# Minibinder mutations against a Chryseobacterium HRDC domain-containing protein

Target, an HRDC domain-containing protein from Chryseobacterium: MYFEELKLTKSTVKEPKGVKYSAENDFLNTDEEKILDALKLWRSEKAQEQNLPTYFIASNKELISVAKYKPARKEELLEIKGFGKHKIENYGEEILEILGSV

Starting binder: HPVNMEVVEKILNDPDNKETVRQVREAILRGDVEEARRLSKYLDEDPNLYYMALFYYYRESDPEAARRVAEFILETSDDEEAREMARYQLRLLQ

Predicted complex (target, then binder):
């Protein structure tokens, strides 16, 4: 009882992130490999343009997850582990364009 | 080679994550590995993104802090890509 009442004013505290989609392994079918290859090429170009290590754009695990999940909208990118507001605002449109063109 | 510090600082100063990043940073630097891992669950992006941003933030200004961040990545991360970057960067600090 006391525990519950003492916590009433703290309901705005940020909660841990729930479970998001992540690929279980690195096995890819032919279509997924084509998507991943296109994403990796894009990542290399973006990293060079921005003077960043490629991990700052997206990790290998994240790109594999995108290739398997095939998000159709920015809201679906949020369902993938590792993607938050920063990556979606900066890279989300380009990722979706690549998925639509493969 | 220089890294784009504007992007590094934008990641670390994102209003939605700034307080959590501060607490993670402090926990890493005092060696509180369990607390740093616990706090990292509240981060919006991949925790390794923030650890790498912290590493580059300190690399020039506080190499000992940068070393502690890289060692934290090696101790805790299950992402081999992140671990490889941390190992490479530790060699460059010496």

All structures and outcomes described here were predicted by computation, and none was measured experimentally.

## E45A

Binder loop residue E45 hydrogen-bonded to the backbone of target G84, K85, H86 and K87. Its replacement by alanine left the prediction essentially level, and the starting design remained the incumbent. A45 only grazed the target, but binder D44 gained a hydrogen bond to the target K85 backbone, which may have offset the loss.

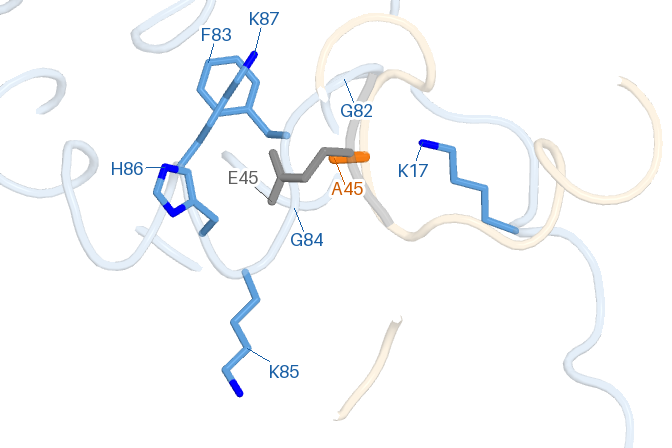
E45A beside target K17 and G82–K87, with the old side chain gray, the new one orange and target residues blue. The close-ups each come from a single predicted structure, whose polar contacts are dashed; the description keeps to bonds found in a majority of the models.

## N17Q + M85Y

Binder loop residue N17 brushed target K14, while M85, in helix 6, rested against target P53 and Y55. The candidate came out ahead in the prediction and became the incumbent. Q17 made no persistent contact, Y85 packed against P53, and binder D44 gained a bond to the target K85 backbone. Aromatic rings often sit well on proline, but neither mutation was tested alone.

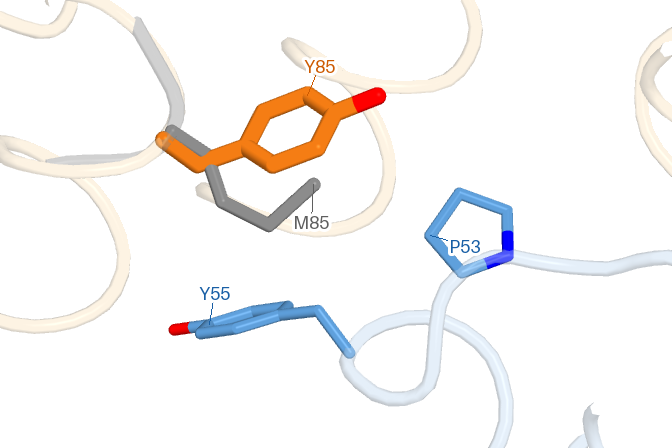
M85Y with target P53 and Y55.

## E81V

In binder helix 6, E81 lay against target Y55 and N60 and hydrogen-bonded to both the backbone and side chain of N60. With valine there, the modelled interface deteriorated sharply, and the mutation was discarded. V81 retained only the Y55 contact, presumably because a short, nonpolar side chain could neither reach N60 nor bond to it.

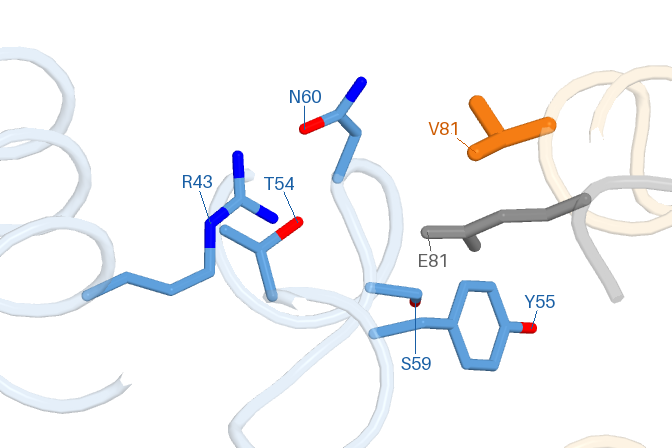
E81V with target R43, T54, Y55, S59 and N60.

## V3S + A53D

Binder V3, in the N-terminal loop, touched target P53, and A53, in helix 4, touched target F56. The candidate was far inferior by the score and was dropped. It could not be placed reliably on the target, so its contacts were unknown. Pressing a carboxylate against F56 was plausibly costly, although the loss of valine's nonpolar surface may also have mattered.

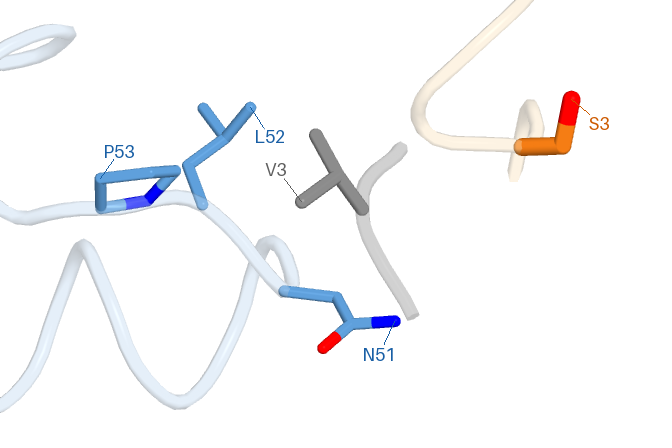
V3S near target N51, L52 and P53, with the candidate superimposed on the earlier design's pose.

## I11Y + E45D

I11, in binder helix 1, packed against target F56 and H86, while E45 bonded to the target's G84–K87 backbone. This pair gave a poorer predicted binder and was not kept. Y11 touched H86 but not F56, and D45 bonded only to G84. The bulky tyrosine may have disturbed the fit around H86, though this candidate alone could not separate the two mutations.

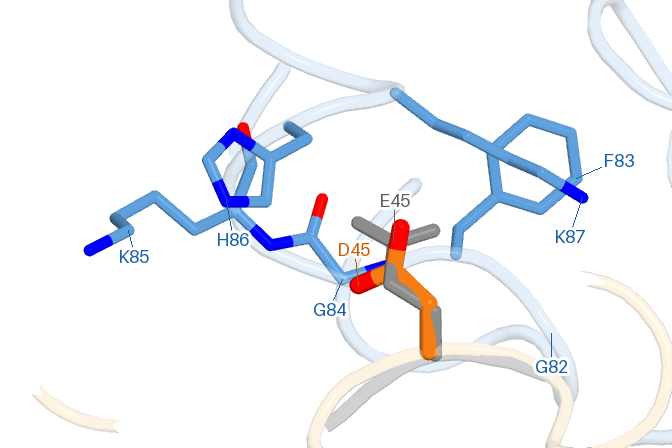
E45D with target G82–K87.

## D46H + L49M

Binder loop residue D46 hydrogen-bonded to target Y55 and, backbone to backbone, to G82, while lying near the like-charged E62. L49, in binder helix 4, contacted target F56. The candidate fell far behind in the prediction, and the incumbent stood. H46 packed against E62 and kept the G82 bond, M49 touched H86 instead of F56, and both H46 and binder D79 lacked a bond to Y55. Losses at the two aromatic residues probably outweighed any relief of charge repulsion.

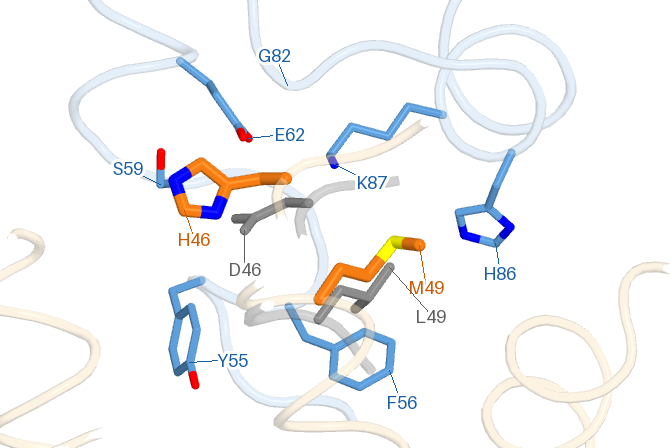
D46H + L49M with target Y55, F56, S59, E62, G82, H86 and K87.

## E45D

Here E45, the binder's link to the target's G84–K87 backbone, was shortened with no accompanying mutation. The modelled interface improved, and the candidate became the incumbent. D45 preserved the bonds along that stretch, and the backbones of binder L43 and D44 gained bonds to target K17. Backbone amides near the start of a helix suit a carboxylate, and the shorter side chain may have seated the loop more snugly. The result also implicated I11Y in the earlier pair's decline.

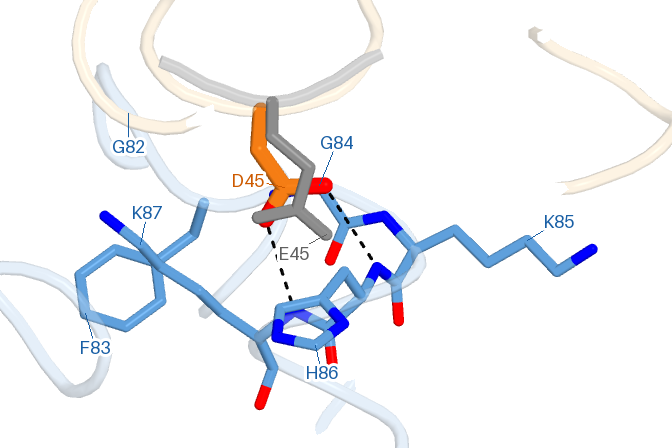
E45D with target G82–K87, the E45 binder superimposed on the pose of the D45 binder.

## Q17M + E81Q

Binder Q17 made only glancing contact with target K14, whereas E81 packed along target Y55, S59 and N60 and bonded to the N60 backbone. The candidate was a much poorer predicted binder and was set aside. M17 found no lasting partner. Q81 kept the backbone bond but no longer packed against N60, and binder Y42 lost target E15 and P16. Removing the negative charge near target R43 was a possible cause, although Q17M could not be excluded.

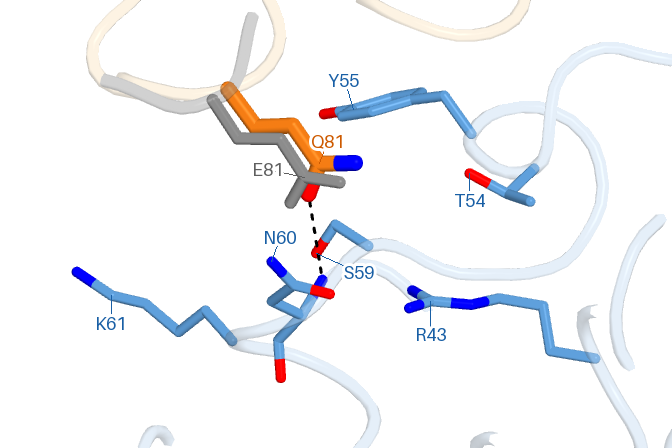
E81Q with target R43, T54, Y55, S59, N60 and K61.

## D45H

Binder D45 bonded to the target's G84–K87 backbone and lay against G84 and H86. Histidine proved inferior by the score, so aspartate stayed. H45 packed more widely, adding target F83 and K87, but lost the K85 bond, and binder Y42 parted from target E15 and P16. A bulky, largely neutral ring probably matched this backbone site less well than a compact carboxylate.

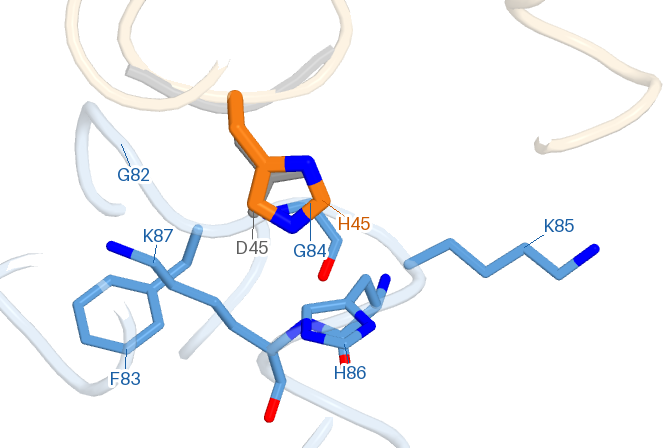
D45H with target G82–K87.

## V3I + I11V

Binder V3 rested on target P53, and I11 spanned target F56 and H86. Despite the conservative chemistry, the modelled interface deteriorated greatly, and neither mutation was retained. I3 still touched P53, but V11 lost F56, and binder Y42 no longer packed against target K14–P16. As with I11Y, the decline coincided with lost F56 contact, suggesting that isoleucine's shape mattered, although V3I may have contributed.

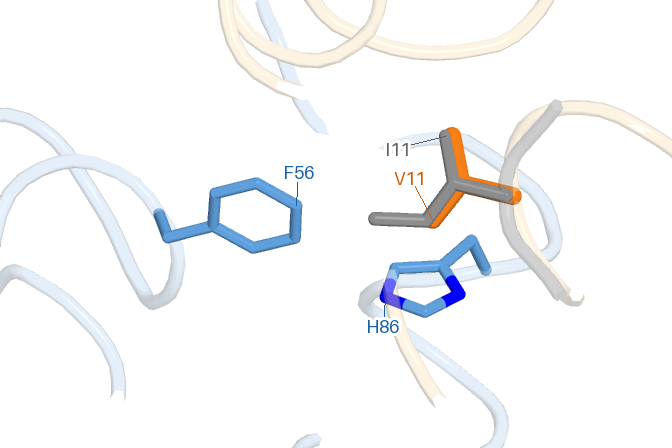
I11V with target F56 and H86.

## D44A

Binder loop residue D44 bonded to target K17 through its own backbone. The alanine candidate scored about the same, leaving the incumbent in place. A44 skimmed target K20 and F83–K85, and binder Y42 lost some packing. The aspartate side chain appeared dispensable, consistent with its having had no direct partner.

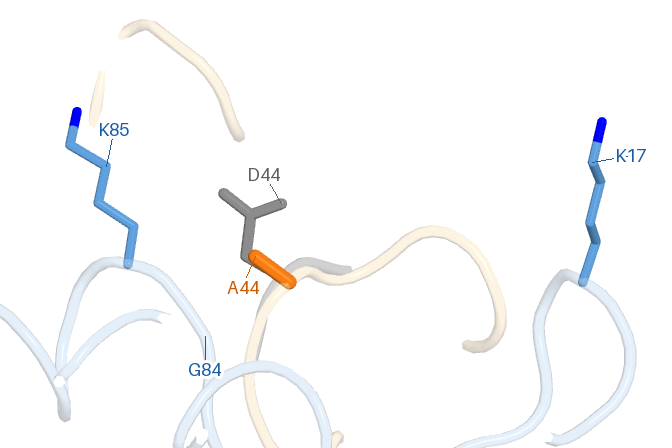
D44A with target K17, G84 and K85.

## E19G

E19, in binder helix 2, had no persistent contact with the target. Glycine made no appreciable difference to the prediction and was not adopted. G19 likewise stayed clear of the interface, which probably explained the tolerance, even though glycine generally destabilizes helices.

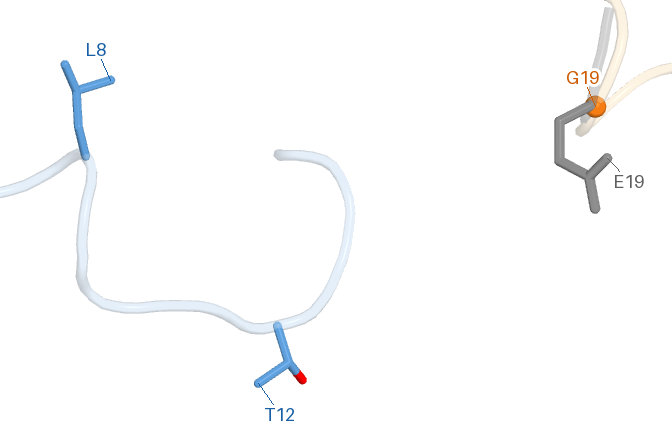
E19G with target L8 and T12.

## D44N + M52K

Binder D44 made its backbone bond to target K17, and M52, in helix 4, lay across target Y55 and F56. The candidate came out far behind in the prediction and was rejected. N44 had no stable contact, and binder N4 lost its hold on target N51 and L52. K52 kept the aromatic packing and bonded to the Y55 backbone, but brought positive charge close to target K87. Since position 44 had tolerated alanine, the lysine was the likelier, though unproven, cause.

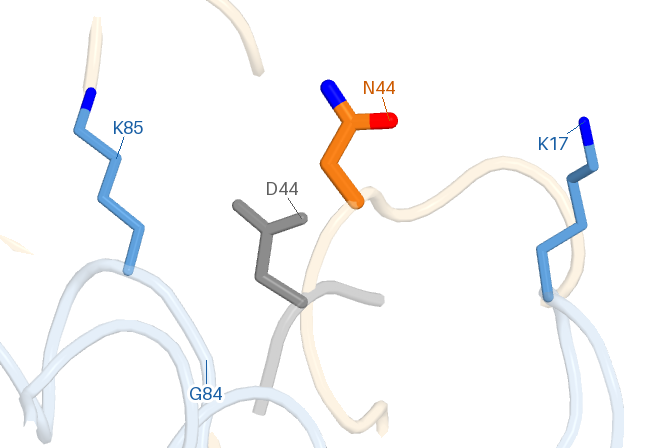
D44N with target K17, G84 and K85.

## Y42D + L49D

Y42, in binder helix 3, packed along target K14–P16 and bonded to the K14 backbone, while L49 contacted target F56 and H86. The two aspartates produced a far poorer predicted binder, and the incumbent was unchanged. The pose shifted, D42 lost steady contact, and D49 traded its packing for a salt bridge with target K87. That ion pair apparently could not replace the contacts of two large side chains.

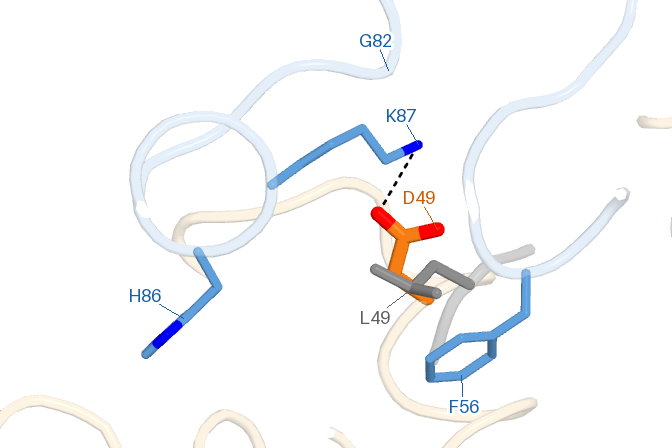
L49D with target F56, G82, H86 and K87.

## V7P + E81M

V7, in binder helix 1, touched target L52, and E81 packed along target Y55, S59 and N60, bonding to the N60 backbone. The candidate was markedly inferior by the score and was not carried forward. Both new residues kept their packing, but M81 lost the hydrogen bond, and binder N4 lost contact with target L52. Proline may have distorted the helix, and the missing carboxylate offered a second explanation, in line with E81V and E81Q.

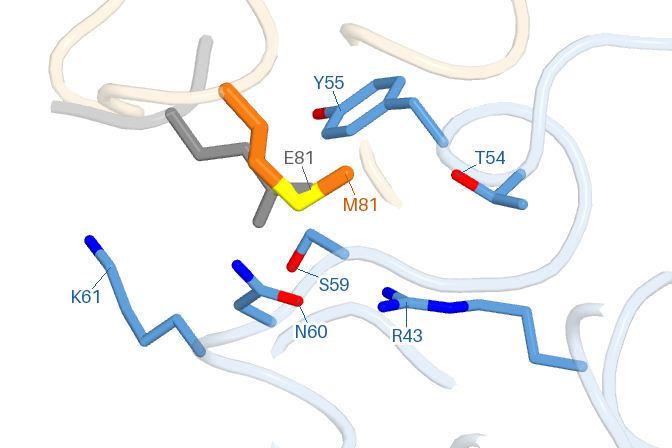
E81M with target R43, T54, Y55, S59, N60 and K61.

## P2G

P2, in the binder's N-terminal loop, bonded through its backbone to target N51. The prediction hardly moved with glycine, and the incumbent was retained. G2 made the same bond, which presumably needed no particular side chain.

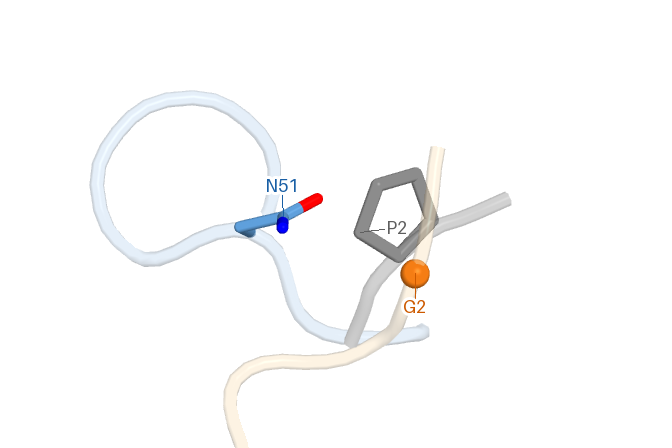
P2G with target N51.

## The resulting design and the target's preferences

The best design carried N17Q, M85Y and E45D. It was a far better predicted binder than the starting design, with a confidently modelled interface.

Its sequence was: HPVNMEVVEKILNDPDQKETVRQVREAILRGDVEEARRLSKYLDDDPNLYYMALFYYYRESDPEAARRVAEFILETSDDEEAREYARYQLRLLQ

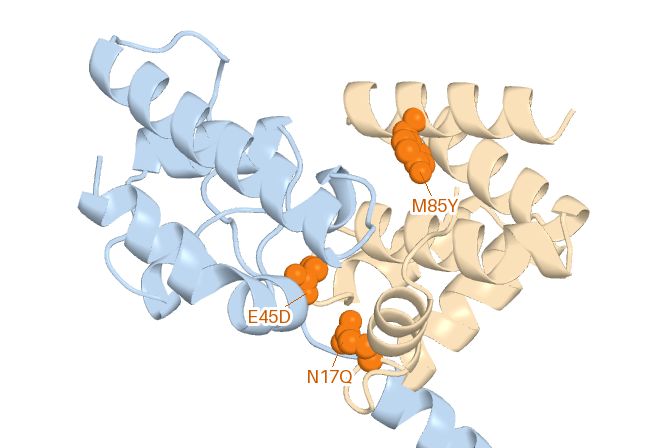
The whole final complex, with the target pale blue, the binder pale orange and side chains differing from the start shown as orange spheres.

The predictions favored a well-fitted, largely nonpolar surface over target L52, P53, Y55 and F56, supplied by binder V3, V7, V8, I11, L49, M52, A53 and Y56. Around it, binder D46, N48 and D79 hydrogen-bonded to target Y55, and binder Y42 covered target K14–P16. Support for these individual side chains came from modelled contacts and paired mutations, and some were never varied.

Single mutations gave clearer evidence for two acidic positions. The predictions favored aspartate at binder position 45, against the target's G84–K87 backbone, and glutamate at position 81, beside target N60. Binder positions 2, 19 and 44 tolerated smaller residues without gain.

The predictions argued against candidates that put charge at binder positions 49, 52 or 53, resized I11, placed proline within helix 1 or removed the E81 carboxylate. New contacts did not rescue candidates that gave up the fit around target Y55 and F56.